Target, a universal stress protein family member from Eubacteriales: MYIKDNIMVCVTQQKTCERLISNGSRLKESFGSELYVIHVVKDGDNFLYDDKEPDALQYLFNISKEAGAELTVLRSDDVVETLKTFAKEKSIGHIVLGEPPKTRKACVIDDLIVSLPQSKFHVIPAN

Starting binder, a nanobody (VHH): QWQLVESGGGLVQAGGSLRLSCTASGFISSVRLSGWYRQTAGNEREWVAFIRSSGTINYADSVKGRFTISRDNAKNTVYLQMNSLKPEDTAVYYCATIGPGEPQFTSWGQGTPVTVSS

Predicted structure:
């Protein structure tokens, strides 16, 4: 029949993660595939880039569980390689990301596209 | 539709050279990223060389020092100069672009086969 196209939702900020996961859940329903939520944070950075709640990771776990997603949280200085490895390990065909801030010069999205040319990227606009 | 046409592939002896061309129907200067992939039977496409909109160029480790990517905006063409070819360079070579604002490769060429004999 078909290769399942699993979905990876890459979350970076607490205030956008629910929207990203909701988009991933919609894709899961469409394809009948597995949904993964991943948060990769560099050494020295706060989880979800937000310190307004001391339980930011608990919040992420709860909304991921409600969406039927497996949550993975990793600390790594090589975000692109980590996401690439995860995507290959989980047979990811769809990648959901938030639109990067315009002030950032690094283009993580382009590096991922180059590394995963057969994956489909869903870049969710900022509000 | 936006089209890419590759040319310049063929059969060459090890140590030889080939120059691949990729001509675009749209303005190549307006794309965010353009470059080359290659693929052998039964394997995933692997990237070879890319030019970003910034002008930054990246090469795969396996081709550094042997391959040179360049762009001629007036001719809407991206080139891949391949020198010191090895049998391991045998593959179908594809040109690809990412348009401005696009979240994935928006165009691929049909592929141009390159065979390097020993």
């Amino acid at each position: 029949m078909y290769i399942k196209d699993n979905i990876m939702v890459c979350v970076t900020q607490q205030k956008t993660c629910e929207r990203l996961i909701s988009n991933g859940s919609r894709l899961k329903e469409s394809f009948g595939s597995e949904l993964y939520v991943i948060h990769v944070v560099k050494d020295g950075d706060n989880f979800l880039y937000d310190d307004k709640e001391p339980d930011a990771l608990q919040y992420l776990f709860n909304i991921s569980k409600e969406a039927g997603a497996e949550l993975t949280v990793l600390r790594s200085d090589d975000v692109v390689e980590t996401l690439k490895t995860f995507a290959k390990e989980k047979s990811i065909g769809h990648i959901v990301l938030g639109e990067p801030p315009k002030t950032r010069k690094a283009c993580v999205i382009d590096d991922l596209i180059v590394s995963l040319p057969q994956s489909k990227f869903h870049v969710i606009p900022a509000n | 539709q936006w089209q890419l046409v590759e040319s310049g592939g063929g059969l060459v002896q090890a140590g030889g050279s080939l120059r691949l061309s990729c001509t675009a129907s749209g303005f190549i200067s307006s794309v965010r990223l353009s470059g080359w992939y290659r693929q052998t039977a039964g394997n995933e496409r692997e990237w070879v060389a890319f030019i970003r909109s910034s002008g930054t160029i990246n090469y795969a480790d396996s081709v550094k020092g042997r391959f040179t990517i360049s762009r001629d905006n007036a001719k809407n063409t991206v080139y891949l100069q391949m020198n010191s070819l090895k049998p391991e360079d045998t593959a179908v070579y594809y040109c690809a672009t990412i348009g401005p604002g696009e979240p994935q490769f928006t165009s691929w060429g049909q592929g141009t086969p390159v065979t390097v004999s020993s």

The site joins a helix, carrying acidic target Asp110 and Asp111 and hydrophobic target Ile113 and Val114, to a loop at target Pro117 and a strand from target Lys120 to Ile124. Both chains are numbered sequentially, without an antibody scheme, and residues not marked as the target's belong to the binder.

At the start, Arg32 and Arg52 form salt bridges with target Asp110 and Asp111, respectively, and Glu44 with target Lys88. Leu33, Trp47, Phe50, Ile98 and Phe105 cover the helix's hydrophobic pair, Tyr37 and Trp108 meet target Pro117, and Pro103 touches target Val123.

All structures and outcomes here are computed predictions, plausible but unverified by measurement. Each variant is made from and compared with the reference, the best design so far.

## Variant 1

What follows from p.Pro103Ile in CDR3, the third binding loop?

Prediction: The modelled interaction is about as strong as before. Ile103 keeps proline's contact with target Val123 and adds target Phe121, but the extra hydrophobic contact brings no clear benefit. The reference keeps Pro103.

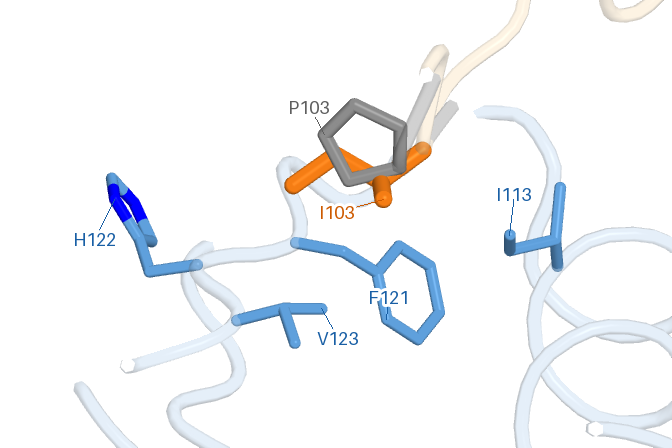
The edit p.Pro103Ile near target Phe121 and Val123, with the old side chain gray, the new one orange and target residues blue. Throughout, dashed lines are the polar contacts of just the one model drawn; the text follows the consensus of the predictions, so the two can differ.

## Variant 2

How does p.Arg52Asn in CDR2 fare?

Prediction: It underperforms in silico and is dropped. Short, neutral asparagine cannot reproduce arginine's salt bridge to target Asp111. That may contribute, but the variant has no reliable pose from which to read new contacts.

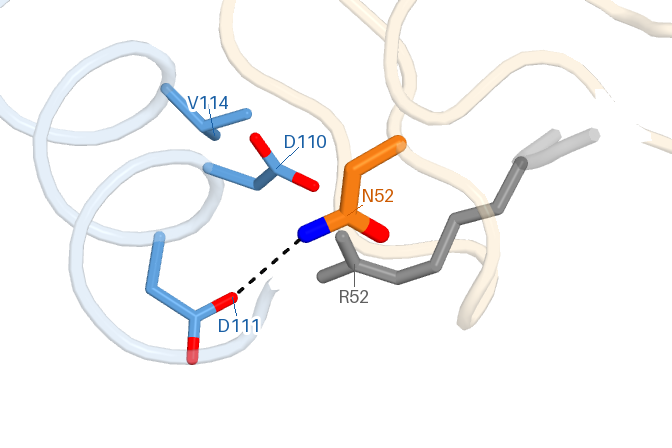
The edit p.Arg52Asn beside target Asp110, Asp111 and Val114.

## Variant 3

What if p.Arg32Lys in CDR1 is combined with p.Arg52Ala?

Prediction: The pair is expected to reduce affinity, and neither edit is kept. Both arginines that bridge to target Asp110 and Asp111 are replaced, and the binder's placement becomes uncertain. This variant alone cannot divide the blame.

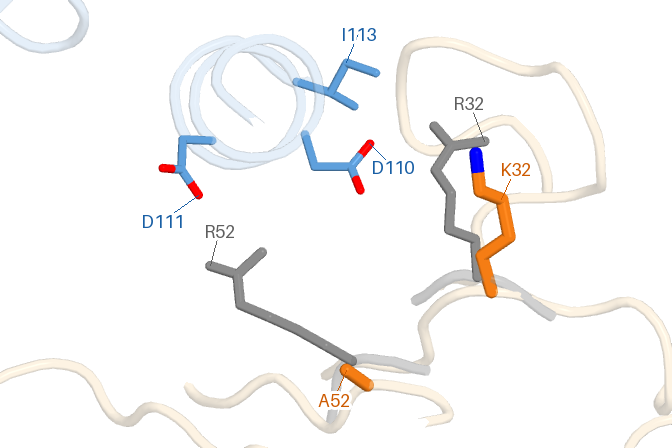
The edits p.Arg32Lys and p.Arg52Ala, laid onto the earlier pose, near target Asp110 and Asp111.

## Variant 4

What does p.Arg52Ala do alone?

Prediction: Computed affinity holds roughly level, and the reference stands. Ala52 only grazes target Asp111 and Val114, but the binder shifts. Ser54 now hydrogen-bonds to target Asp111 and Leu33 reaches target Ile113, while Tyr37 loses its contacts. The rearrangement may offset the missing salt bridge, which suggests that the loss in variant 3 involves Lys32, alone or in combination.

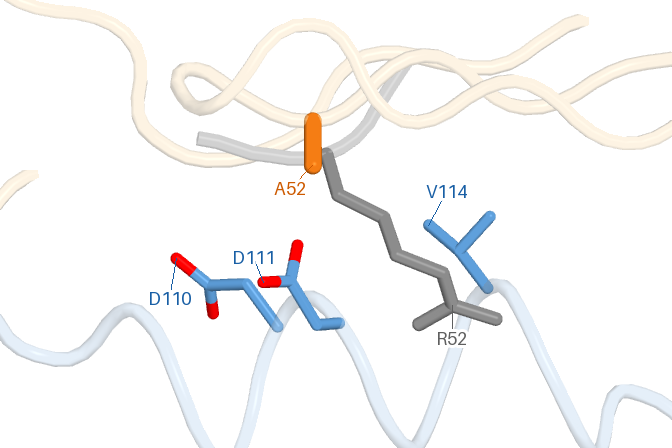
The edit p.Arg52Ala near target Asp111 and Val114, with the old binder laid onto the new pose.

## Variant 5

How does the design respond to p.Gln104Thr in CDR3?

Prediction: The modelled interaction gets weaker, so Gln104 stays. Glutamine lightly brushes target Ile113 and target Ser119 to Phe121, and with threonine no dependable pose emerges. Such faint contacts do not readily explain the loss.

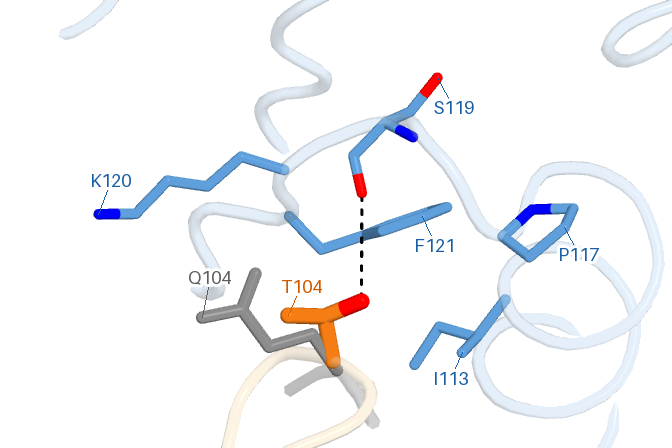
The edit p.Gln104Thr among target Ile113, Ser119, Lys120 and Phe121.

## Variant 6

What comes of adding a hydroxyl in CDR3 through p.Phe105Tyr?

Prediction: The calculation has no real preference, and the reference is unchanged. Tyrosine still lies against target Ile113 and Pro117, though no longer against target Val114. Either ring seems acceptable in this pose.

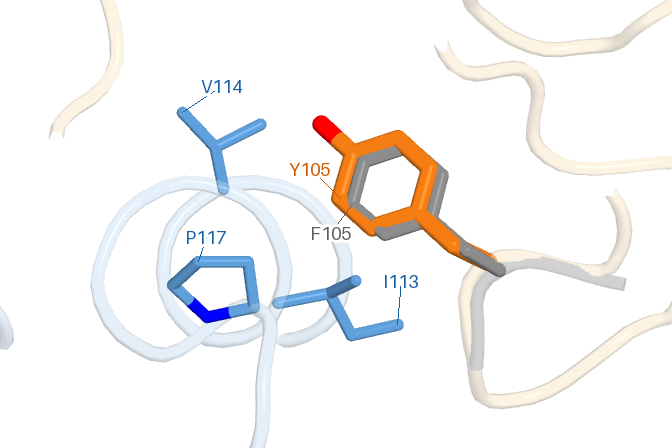
The edit p.Phe105Tyr with target Ile113, Val114 and Pro117.

## Variant 7

Where does p.Asn58Ser in CDR2 leave the design?

Prediction: Expected affinity is essentially unchanged, and the edit is not retained. Neither asparagine nor serine makes lasting contact with the target, which probably explains the indifference.

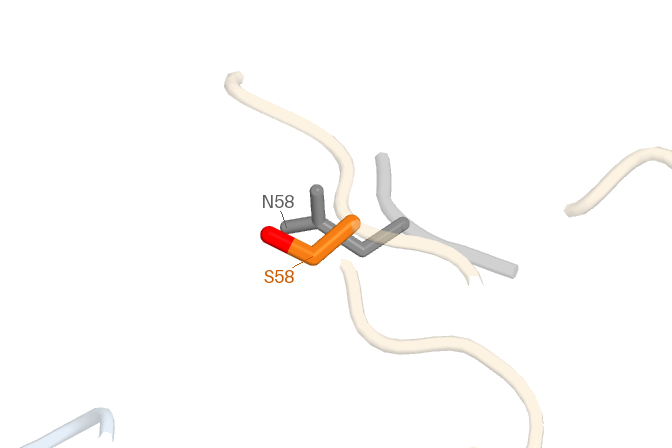
The edit p.Asn58Ser, with no target residue close enough to draw.

## Variant 8

What happens when p.Arg52Lys exchanges one positive side chain for another?

Prediction: The edit is disfavored by the calculation, and Arg52 remains. Arginine pairs with target Asp111, whereas the lysine variant cannot be placed reliably. Charge alone seems insufficient. Arginine's reach and forked hydrogen-bonding tip may suit this pose, with only alanine among the replacements finding a compensating one.

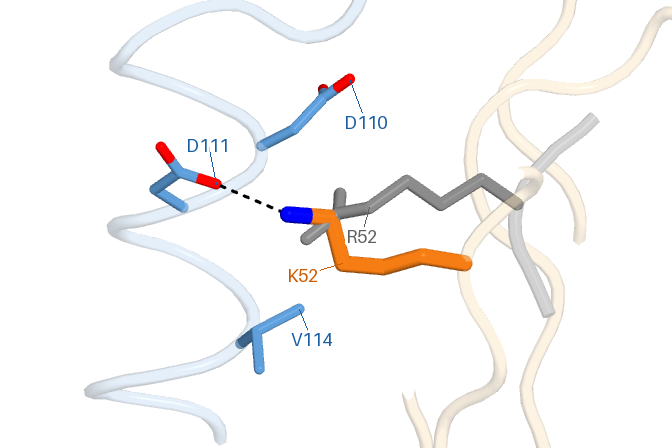
The edit p.Arg52Lys beside target Asp110, Asp111 and Val114.

## Variant 9

How do p.Phe50Met in CDR2 and p.Glu102Tyr in CDR3 perform together?

Prediction: Predicted affinity rises, and both edits enter the reference. Met50 keeps phenylalanine's contact with target Val114. Glu102 has no stable partner, whereas Tyr102 rests on target Ile109, Phe121 and Val123, a hydrophobic patch that should suit a ring better than a carboxylate.

The pose also moves. Pro103 meets target His122, Gln104 gains contact with target Ile113 and a hydrogen bond to the backbone of target Ser119, and Phe105 leaves the interface. Closer engagement of the strand is a plausible cause, but neither edit is tested alone.

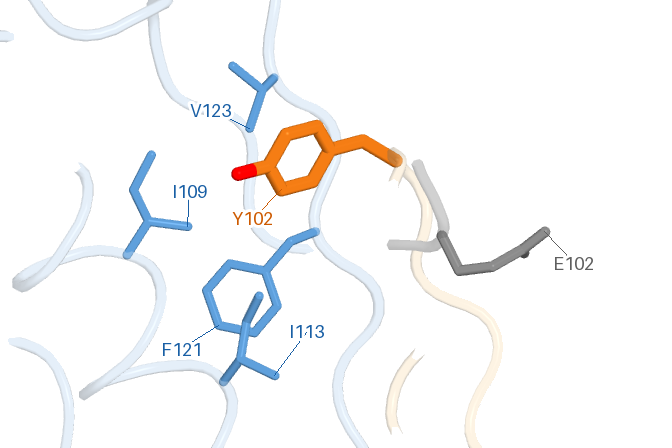
The edit p.Glu102Tyr near target Ile109, Phe121 and Val123, with the old binder laid onto the new pose.

## Variant 10

What is the effect of p.Arg32Lys by itself on this reference?

Prediction: Predicted affinity falls sharply, so Arg32 is retained. Arginine forms a salt bridge with target Asp110, while lysine leaves the binding geometry unresolved. Since the charge is preserved, arginine's length or hydrogen-bonding pattern probably matters here.

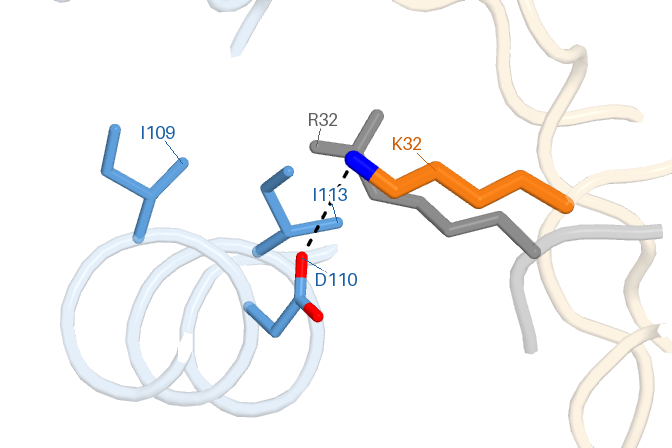
The edit p.Arg32Lys near target Ile109, Asp110 and Ile113.

## Variant 11

What results from p.Gln104Gly?

Prediction: The variant underperforms badly in silico and is set aside. In the current reference, Gln104 lies against target Ile113 and Phe121 and hydrogen-bonds to the backbone of target Ser119 and Phe121. Glycine yields no trustworthy pose, perhaps because it both removes the side chain and loosens the loop along the strand.

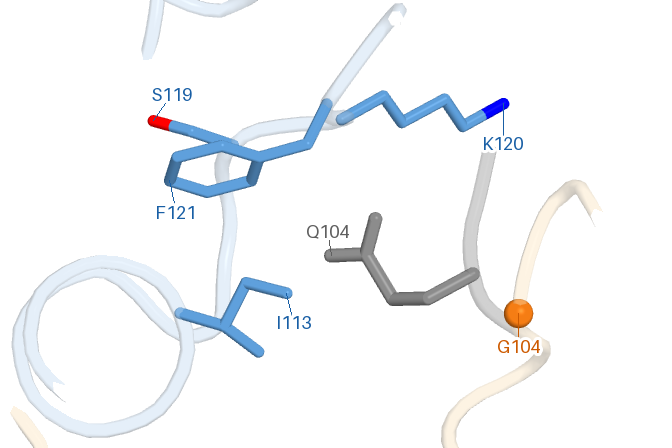
The edit p.Gln104Gly, laid onto the earlier pose, with target Ile113, Ser119 and Phe121.

## Variant 12

How does p.Arg52Asn behave with Met50 and Tyr102 present?

Prediction: The modelled interaction gets much weaker, and the edit is discarded. Arg52 now bridges to both target Asp110 and Asp111, and asparagine again gives no settled arrangement. Arginine's wider role may explain why the penalty exceeds that in variant 2.

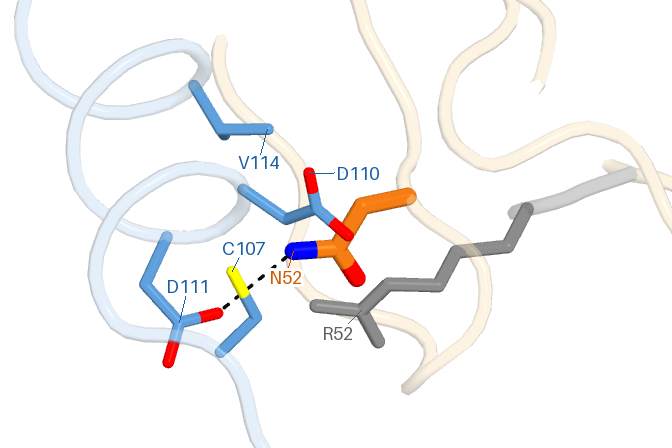
The edit p.Arg52Asn with target Cys107, Asp110, Asp111 and Val114.

## Variant 13

What do p.Ile98Val and p.Tyr102Thr, both in CDR3, do as a pair?

Prediction: They are expected to reduce affinity greatly, and neither is carried forward. The shorter Val98 only skims target Ile113, and Thr102 keeps none of tyrosine's contacts with target Ile109, Phe121 and Val123. Pro103 takes up part of that patch, apparently without making up the difference. Lost hydrophobic coverage is a likely cause, though each edit's share is unknown.

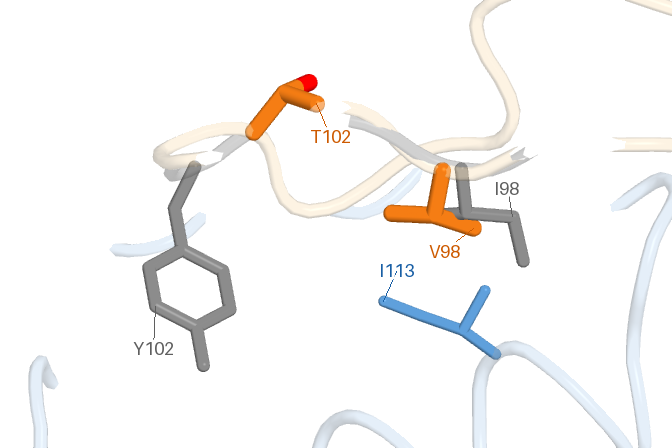
The edits p.Ile98Val and p.Tyr102Thr with target Ile113, the old binder laid onto the new pose.

## Variant 14

What if p.Pro103Phe and p.Gln104Tyr add neighboring aromatic rings to CDR3?

Prediction: The calculation strongly disfavors the pair, leaving the reference as it is. Pro103 sits against target His122, and Gln104 bonds to the backbone of target Ser119 and Phe121. With both replaced, no convincing pose is found. The rings may crowd the strand or reshape the loop, but their effects cannot be separated.

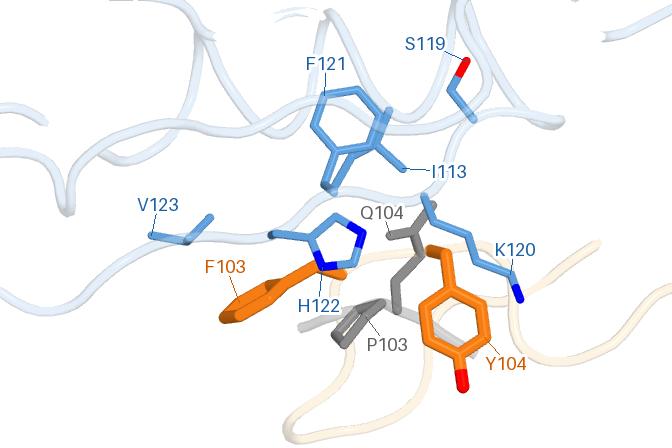
The edits p.Pro103Phe and p.Gln104Tyr, laid onto the earlier pose, along target Ser119 to Val123.

## Variant 15

How does p.Leu33Lys in CDR1 affect the design?

Prediction: Computed affinity drops steeply, and Leu33 stays. Leucine touches target Asp110 and Val114. Lysine could in principle pair with the acid, but the variant has no well-defined pose. Burying a charge beside the target's valine may cost more than such a pairing returns.

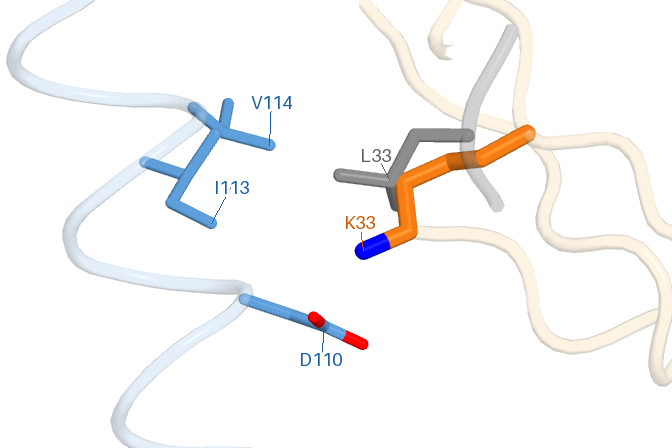
The edit p.Leu33Lys, laid onto the earlier pose, near target Asp110, Ile113 and Val114.

## Variant 16

What follows from p.Phe105Gln?

Prediction: This variant outperforms the reference in silico and replaces it. Phe105 has had no steady partner in the reference since variant 9, whereas Gln105 lies against target Lys120. A flexible polar side chain plausibly suits that charged neighbor better than an idle ring.

Changes elsewhere may also count. Arg32 reaches target Ile113, Glu44 regains its salt bridge with target Lys88, and Leu33 loses target Val114. Tyr102 trades target Ile109 and Phe121 for target His122.

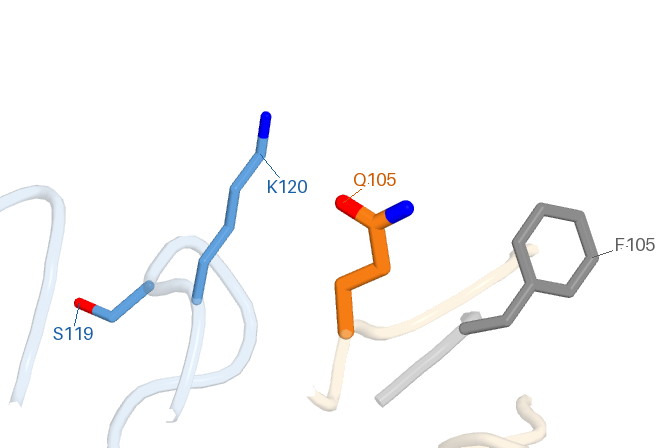
The edit p.Phe105Gln beside target Ser119 and Lys120.

## Variant 17

How does p.Ile98Pro fare?

Prediction: The modelled interaction gets stronger, and Pro98 joins the reference. Where isoleucine contacts target Ile113, proline nestles against target Asp110, Ile113 and Val114. Its compact ring may fit the helix surface while stiffening CDR3.

The binder also repositions. Met50 reaches target Asp111, and Arg52 gains a salt bridge with target Asp78 and contact with target Val80. Arg32 gives up target Asp110 and Ile113, and Leu33 also leaves target Asp110, so the gain need not be purely local.

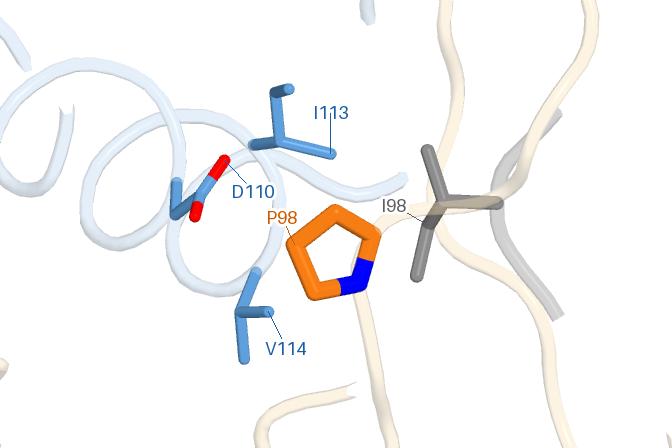
The edit p.Ile98Pro with target Asp110, Ile113 and Val114.

## Variant 18

What does p.Thr97Phe do at the adjacent CDR3 position?

Prediction: It is heavily disfavored by the calculation, and Thr97 is kept. Threonine just brushes target Val114, while phenylalanine finds no lasting target contact. The pose changes, restoring the contacts of Arg32 and Leu33 with target Asp110 but separating Met50 from target Asp111 and Arg52 from target Asp78 and Val80. The bulky ring probably acts indirectly, undoing part of the preceding rearrangement.

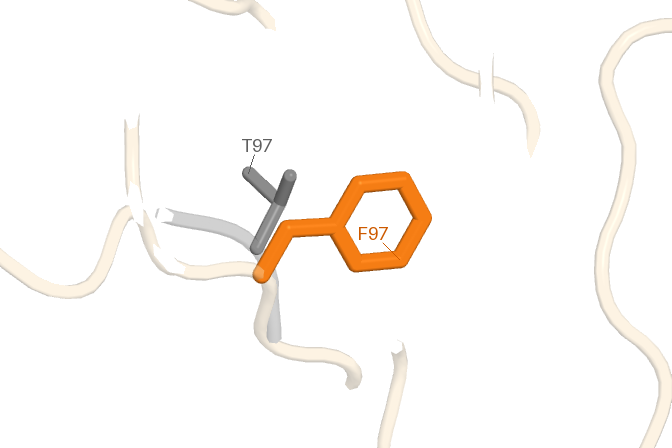
The edit p.Thr97Phe, with the old binder laid onto the new pose and no target residue close enough to draw.

## The resulting design

The best design is variant 17, which carries p.Phe50Met, p.Ile98Pro, p.Glu102Tyr and p.Phe105Gln. It far outperforms the starting binder in silico, and its interface is predicted with confidence.

Its sequence: QWQLVESGGGLVQAGGSLRLSCTASGFISSVRLSGWYRQTAGNEREWVAMIRSSGTINYADSVKGRFTISRDNAKNTVYLQMNSLKPEDTAVYYCATPGPGYPQQTSWGQGTPVTVSS

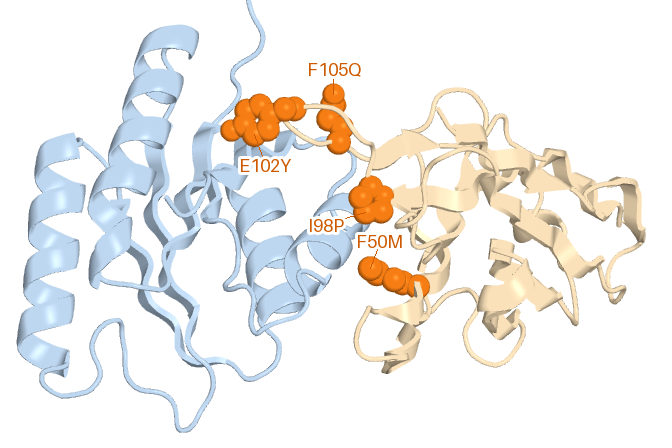
The whole final complex, with the target pale blue, the binder pale orange and side chains that differ from the start as orange spheres.

## What this target wants

Along the target's strand, the predictions favor aromatic Tyr102 against target His122 and Val123, compact Pro103 beside it, and glutamines at 104 and 105. Gln104 touches target Ile113 and makes a backbone-to-backbone hydrogen bond with target Phe121, while Gln105 meets target Lys120.

On the helix, they favor nonpolar Pro98 and Met50 around target Val114, although methionine's own contribution is never isolated. Arginine is the preferred long side chain at 52, where it finally pairs with target Asp78 and Glu81, leaving small, polar Ser53 to hydrogen-bond with target Asp111. Tyr37, Thr106 and Trp108 surround target Pro117, but they and Ser53 are untested by edits.

The calculations argue against lysine or asparagine at 52, threonine or glycine at 104, phenylalanine at 97, paired aromatics at 103 and 104, and valine at 98 combined with threonine at 102. Lysine at 32 or 33 is also disfavored, at least in the earlier pose where those positions engage the helix. Because contacts change as the binder moves, each predicted preference is best read in the pose that produces it.